Scientist: The target is ThiS, a bacterial thiamine biosynthesis protein: MTDTITINGQPQAYSQPQTVLQLLQSLKAPVTGVAVAVNDRIIPKSHHAELQITAGDRVEIVHAVGGG

The starting binder is an antibody Fv: VH: EVKLLESGPGLVQPSQTLSLTCTVSGFALARRSISWVRQPPGKGLEWIAAILPLGLTEYNSALKSRLSINRDTSKSQVFLKMNSLQTEDTAIYFCTRETFREFTLYWGPGTMVTVSS VL: DIQMTQSPPSLSASLGDKVTITCQASQDVFGLLAWYQQKPGKAPRQLIRYASQLALGTPSRFSGSGSGRDFSFSISNVASEDIASYYCLQILDNLTFGAGTKLEIK

Co-folded model of the target and the binder:
């Protein structure tokens, strides 16, 4: 079975259930200093270890970059 | 066209339960979050509750014990109940759609609720 | 909950002035900060989102900046139609508005 998710608009293979935290780790993304939205909904940091990403989910990852 | 419209009782007495309805159109309620925000006369905006996709709910921690939010996606309606009303609950109540891309861009016009004996 | 400390609570300005309003979050909000204008009896109107991005239809004399916990909103060349209350909003963890700034023209 080959399913996908999108991350910042780019398709990526989704082969197994994972939490938001596990997704960040697999991408070698910072696990701190980021904000994550799933299906156009911000996921609080306290739920990153609990919320499961599922096939077809749209994920946005925002880094703490200076405004300006 | 995205639209939101609040409806409610106008005048209520202390200790009663407030029931508000937000009716939406122009988008599928099942896939969007709706928040309620209130504003007491002459004061600032206060977020009070949200209902998210899949029916998940979030509440302002100071008000949580008195609130419940529900929806009926087939009717495109979101319902807010607030128990044990006090005069301090007098406010205009707005519903708004929130998304990551737009934040709260679309708001209803608000409905005034006066809590008075 | 994330607290938003907005200042000043009120401003009095002359036409053509530049005014600045600030908001400080109790924690990093990752630029997930918007600014709203509200006139009496009306719903808030979004002017800026993502700290600095003008919403469609926002005049260029409005601007926003900041990151982390500290954000600023400015109106250059203040006009009479700018008489309103202004609020910041964070969306990182539920919604929290600043207490508001009432702008009057003297």
């Amino acid at each position: 079975m080959t399913d996908t998710i999108t991350i910042n608009g780019q398709p990526q293979a989704y082969s197994q259930p994972q939490t938001v935290l596990q997704l960040l780790q697999s991408l070698k993304a910072p696990v701190t200093g980021v904000a994550v939205a799933v299906n156009d909904r911000i996921i609080p940091k306290s739920h990153h270890a609990e919320l499961q990403i599922t096939a077809g989910d749209r994920v946005e990852i925002v880094h703490a970059v200076g405004g300006g | 066209e995205v639209k939101l419209l609040e409806s409610g009782p106008g005048l209520v007495q202390p200790s009663q339960t407030l029931s508000l309805t937000c009716t939406v159109s122009g988008f599928a309620l099942a896939r969007r979050s709706i928040s309620w925000v209130r504003q007491p006369p002459g004061k600032g905006l206060e977020w009070i509750a949200a209902i998210l996709p899949l029916g998940l709910t979030e509440y302002n921690s100071a008000l949580k014990s008195r609130l419940s939010i529900n929806r009926d996606t087939s009717k495109s309606q979101v319902f807010l109940k607030m128990n044990s009303l006090q005069t301090e609950d007098t406010a205009i109540y707005f519903c708004t759609r929130e998304t990551f891309r737009e934040f709260t861009l679309y708001w209803g016009p608000g409905t005034m609720v006066t809590v008075s004996s | 909950d994330i607290q938003m400390t907005q200042s000043p609570p009120s401003l009095s300005a002359s036409l053509g002035d530049k005014v600045t309003i600030t908001c400080q979050a109790s924690q990093d909000v990752f630029g997930l900060l918007a600014w709203y204008q509200q006139k009496p009896g009306k719903a808030p109107r979004q002017l800026i989102r993502y700290a600095s991005q003008l919403a469609l239809g926002t005049p260029s004399r409005f601007s926003g900046s900041g990151s982390g916990r500290d954000f600023s909103f400015s109106i250059s060349n203040v006009a009479s139609e700018d008489i309103a209350s202004y609020y910041c909003l964070q969306i990182l963890d539920n919604l929290t508005f600043g207490a508001g700034t009432k702008l009057e023209i003297k």

Where does it sit?

Colleague: Everything here, structures and binding outcomes alike, is a model's prediction rather than a measurement. HC and LC mark the binder's heavy and light chains, each numbered sequentially.

HC Phe100 rests against target Ala37, Asp40, Ile42, Glu60 and Val62, with a backbone-to-backbone hydrogen bond to Asp40. HC Arg32 and Arg101 form salt bridges with that same aspartate, while the light chain covers a patch around target Ala35. Each mutant is compared with the template, meaning the best design so far.

Scientist: HC Leu52 lies against target Arg41. What does L52Y do?

Colleague: It is predicted to be deleterious. The mutant cannot be placed reliably, so contacts offer no explanation. Perhaps the bulkier, rigid ring fits poorly where leucine sits.

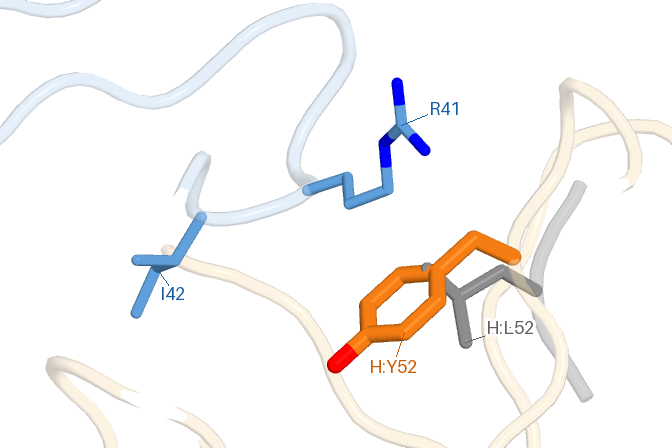
HC L52Y is shown with the old side chain in gray, the new one in orange, and target Arg41 and Ile42 in blue. Dashes in these pictures mark polar contacts in a single prediction; the text follows the consensus of the predictions, so the two can differ.

Scientist: And LC L92Q, where the leucine touches target Ala35?

Colleague: That mutant is far less likely to bind, by the model, and its position on the target is uncertain. Alanine's methyl group offers an amide no hydrogen-bond partner, so glutamine may be too polar here.

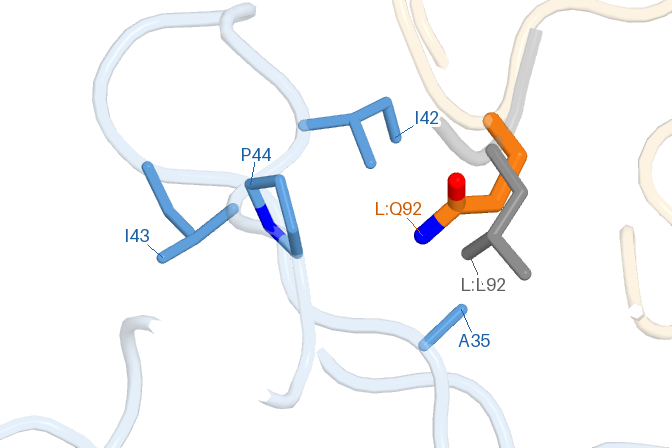
LC L92Q appears with target Ala35, Ile42, Ile43 and Pro44.

Scientist: LC Asp28 only grazes target Ala64. How does D28I fare?

Colleague: The prediction is neutral, and the template stays. Isoleucine finds no lasting contact, which suggests a peripheral position. Elsewhere HC Arg31 gains polar contacts and LC Phe30 loses target Val34, with no apparent net effect.

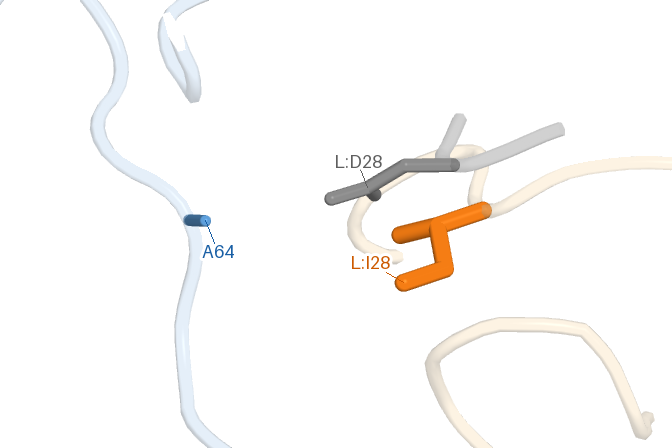
LC D28I is drawn beside target Ala64.

Scientist: LC Phe30 covers target Gly33, Val34, Ala35, His63 and Ala64. What about F30M?

Colleague: This edit is predicted to be beneficial, and the mutant becomes the template. Methionine touches the same residues, and its flexible chain may follow that surface better than a flat ring. The gain could also lie elsewhere: HC Arg31 picks up hydrogen bonds with target Asn39 and Gln52 and contact with Thr54, although HC Thr99 eases away from target Asp40.

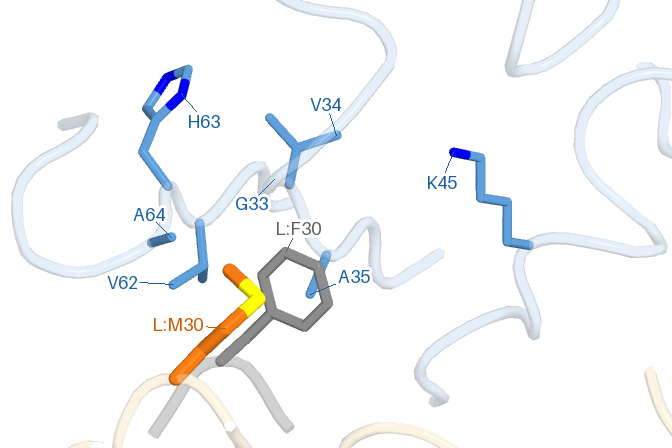
LC F30M is shown among target Gly33, Val34, Ala35, Lys45, Val62, His63 and Ala64.

Scientist: Besides those contacts, HC Arg31 now has a salt bridge with target Asp57. What happens with R31S?

Colleague: By the model, binding becomes less likely, so arginine stays. Serine holds no steady contact, and the binder shifts. HC Ser33 comes off target Arg41, and HC Leu54 and Leu56 come off target Leu51. The cost may lie in that wider rearrangement.

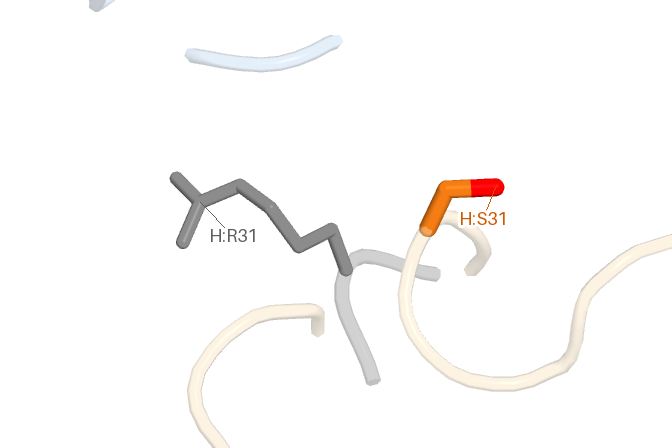
HC R31S is shown with the old binder overlaid on the new pose and no target residue near enough to draw.

Scientist: HC Leu54 leans on target Leu51. What does the model make of L54H?

Colleague: The mutant is more likely to bind, by the model, and His54 joins LC Met30 in the template. Histidine trades the nonpolar contact for packing and a hydrogen bond with target Asp57, whose carboxylate plausibly suits a ring NH. Its neighbours adjust too: HC Ser33 gains a hydrogen bond to target Arg41, and HC Arg31 moves from target Gln52 and Thr54 toward Ala55 and Gly56.

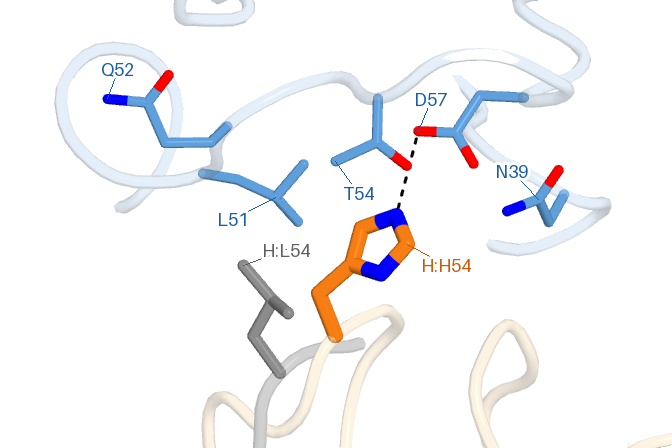
HC L54H appears with target Asn39, Leu51, Gln52, Thr54 and Asp57.

Scientist: LC Asp93 just brushes target Pro44. And D93V?

Colleague: It is predicted to be neutral and is not kept. Valine makes no stable contact, though HC Arg101 now touches target Arg58. Probably neither side chain at LC position 93 engages the target enough to matter.

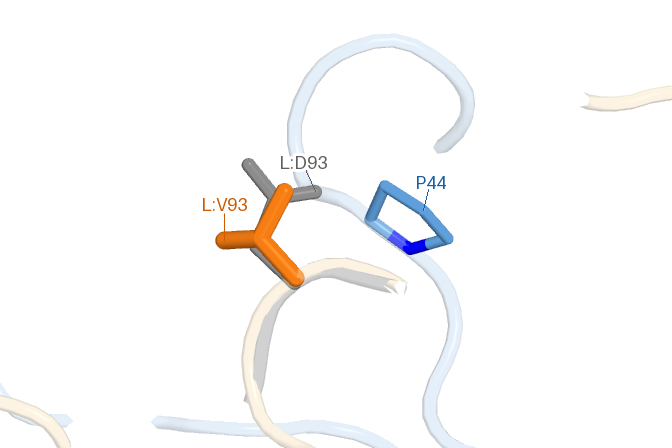
LC D93V is drawn with target Pro44.

Scientist: HC Thr99 has only a glancing contact with target Asp40. What follows from T99F?

Colleague: A beneficial change is predicted, and Phe99 enters the template. Phenylalanine settles against Asp40. Meanwhile HC Leu52 reaches target Pro44, HC Glu98 hydrogen-bonds to the backbone of target Ile42, and HC Arg101 meets target Arg58. A phenyl ring has no special attraction to a carboxylate, so I suspect it fills space and helps seat the loop.

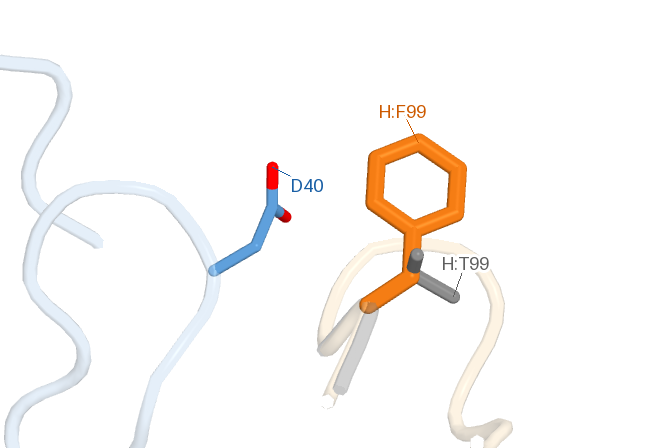
HC T99F is shown beside target Asp40.

Scientist: HC Arg101 has a salt bridge and a backbone hydrogen bond with target Asp40, but also lies against the positive target Arg58. How about R101E?

Colleague: The charge reversal is predicted to be deleterious. The backbone bond survives, but the salt bridge goes and glutamate puts a negative charge beside Asp40. Pairing with that aspartate seems to matter more than avoiding Arg58.

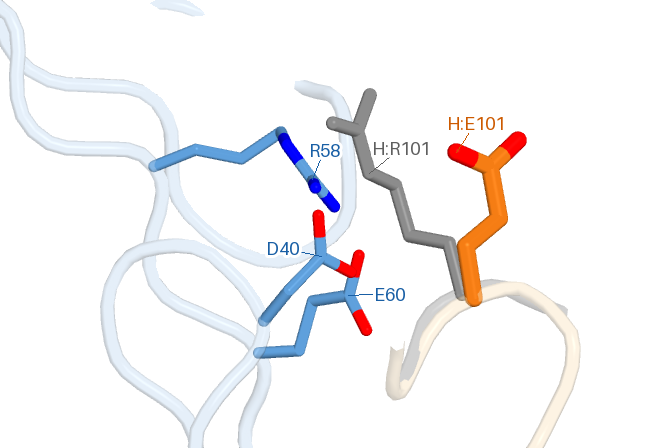
HC R101E appears with target Asp40, Arg58 and Glu60.

Scientist: In this template, HC Arg31 hydrogen-bonds with target Asn39 and Ala55, touches Gly56 and pairs with Asp57. What does R31A do?

Colleague: It comes out neutral in the prediction, and the template keeps arginine. Alanine retains only the backbone hydrogen bond to Asn39, so the long side chain looks dispensable here. Losing the salt bridge therefore cannot by itself explain the serine result. Serine also loses the backbone bond, and its template lacks HC His54 and Phe99; either difference could matter.

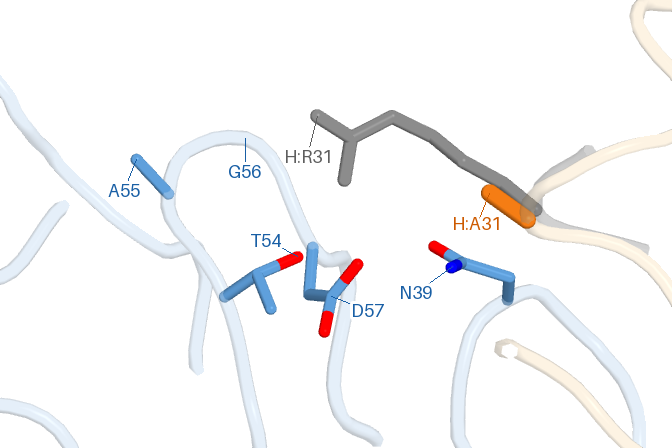
HC R31A is drawn with target Asn39, Thr54, Ala55, Gly56 and Asp57.

Scientist: HC Arg97 also forms a salt bridge with target Asp40. What about R97Y?

Colleague: The mutant is about as likely to bind as the template, by the model, and is set aside. Tyrosine has no persistent contact, and HC Leu52 loses target Pro44. With HC Arg32 and Arg101 still paired with Asp40, this bridge may be redundant.

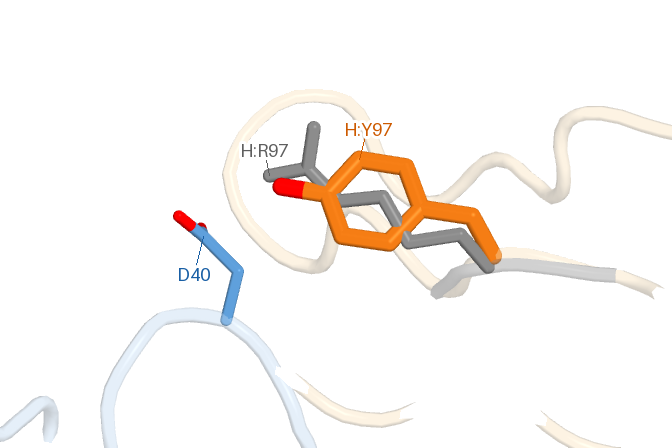
HC R97Y is shown with target Asp40.

Scientist: HC Thr57 scarcely reaches target His47. And T57I?

Colleague: Predicted binding is essentially unchanged, so the template stands. Isoleucine makes the same marginal contact, and is probably too distant for its greater hydrophobicity to count.

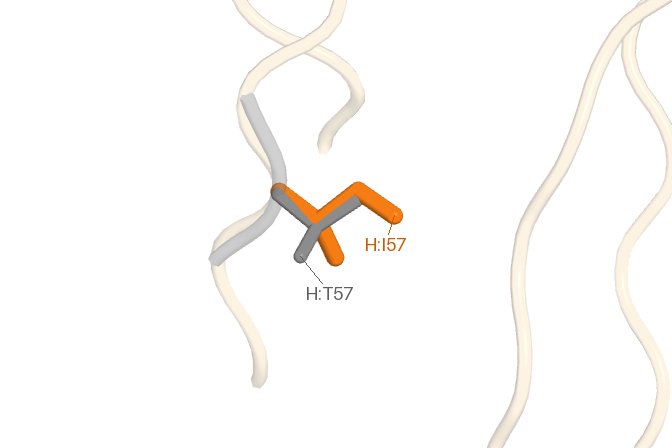
HC T57I appears with no target residue close enough to draw.

Scientist: Back at HC Arg101, which touches target Asp40 and Arg58, how does R101L fare?

Colleague: The model makes this mutant less likely to bind. Leucine keeps the backbone bond to Asp40 and touches target Glu60, while LC Leu32 gains target Ile42 and HC Leu52 loses target Pro44. Leucine brings no repelling charge, so the missing salt bridge is the likeliest cost it shares with glutamate.

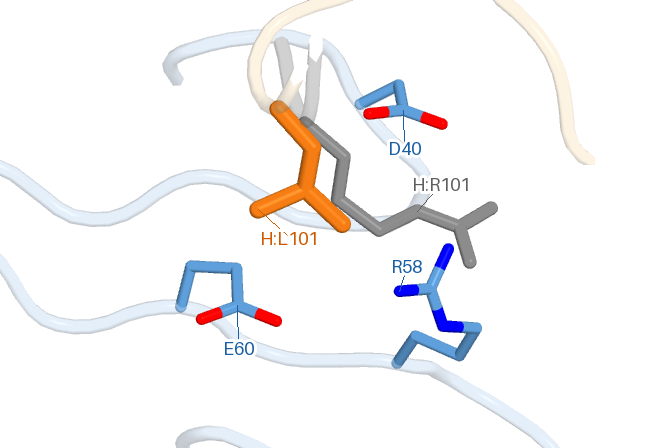
HC R101L is drawn among target Asp40, Arg58 and Glu60.

Scientist: HC His54 packs and hydrogen-bonds with target Asp57. What happens on reverting it, with H54L?

Colleague: The reversion is predicted to be neutral, and histidine stays. Leucine returns to target Leu51, HC Arg31 swings back to target Gln52 and Thr54, and HC Pro53 loses target Val38 and Arg41. Histidine's earlier advantage may depend on context: with HC Phe99 present, either arrangement seems to serve.

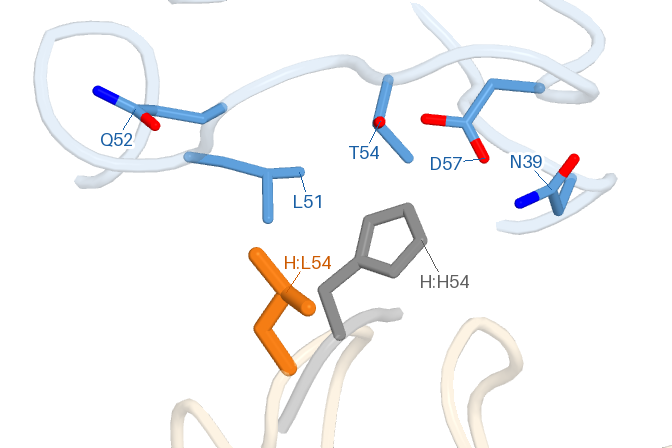
HC H54L is shown with target Asn39, Leu51, Gln52, Thr54 and Asp57.

Scientist: HC Ser33 touches target Arg41 and hydrogen-bonds to it. What about S33A?

Colleague: Neutral, by the model, so the edit is not carried forward. Alanine keeps the packing without the hydrogen bond, and HC Leu52 loses target Pro44. The hydroxyl may add little because HC Glu98 and LC Asn94 also give Arg41 polar partners.

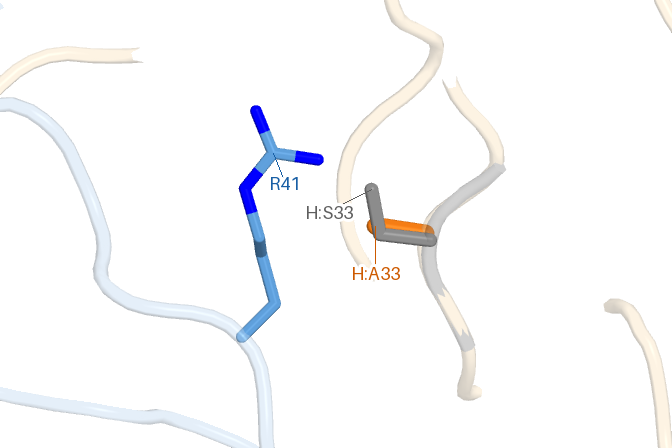
HC S33A appears beside target Arg41.

Scientist: LC Leu32 lightly touches target Ala35 and Ile42. What does L32E do?

Colleague: It is predicted to be strongly deleterious. Glutamate presses against Ile42, and LC Asn94 loses its hydrogen bond to target Arg41. New contacts elsewhere, with target Asn39 and Pro44, do not compensate. The likely cost is stripping water from a charge beside a nonpolar surface.

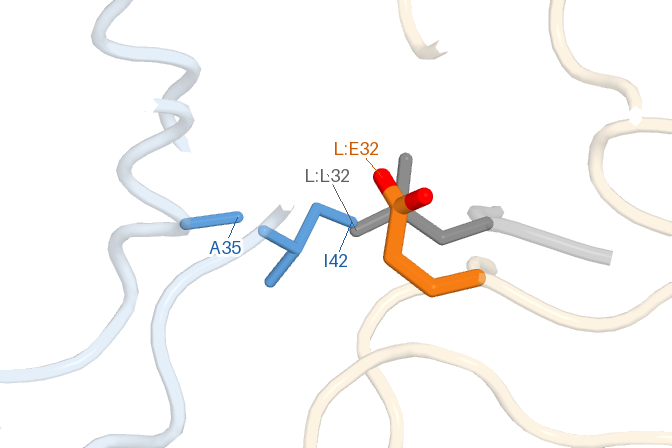
LC L32E is drawn with target Ala35 and Ile42.

Scientist: Which design comes out best overall?

Colleague: The one carrying LC F30M, HC L54H and HC T99F. By the model, it is far more likely to bind than the starting design, and its interface is predicted with confidence: VH: EVKLLESGPGLVQPSQTLSLTCTVSGFALARRSISWVRQPPGKGLEWIAAILPHGLTEYNSALKSRLSINRDTSKSQVFLKMNSLQTEDTAIYFCTREFFREFTLYWGPGTMVTVSS VL: DIQMTQSPPSLSASLGDKVTITCQASQDVMGLLAWYQQKPGKAPRQLIRYASQLALGTPSRFSGSGSGRDFSFSISNVASEDIASYYCLQILDNLTFGAGTKLEIK

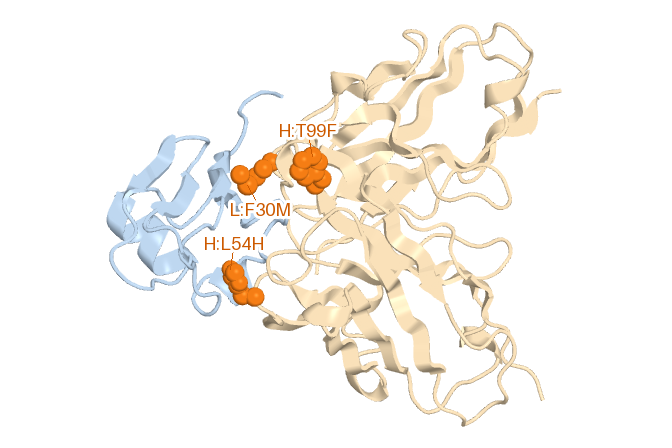
The whole final complex shows the target in pale blue, the binder in pale orange, and the side chains that differ from the start as orange spheres.

Scientist: So what does this target want from a binder?

Colleague: The predictions favor an interface centred on target Asp40, Arg41 and Ile42. At HC 101 they prefer arginine, paired with Asp40, to glutamate or leucine, and at HC 99 they prefer phenylalanine to threonine. HC Phe100, Arg32 and Glu98 also look central, though no edit tests them.

Around target Ala35 and Ile42, they favor nonpolar side chains: methionine at LC 30 and leucine at LC 32 and 92. The largest predicted losses come from putting a charge or a polar amide in that patch, even where the original contact is faint. Tyrosine at HC 52 and serine at HC 31 are also disfavored, although alanine at HC 31 is tolerated in the final template, as is leucine in place of HC His54.

The edits tried at LC 28 and 93 and at HC 33, 57 and 97 change little, so a modelled hydrogen bond or salt bridge does not by itself show that a residue carries the interface.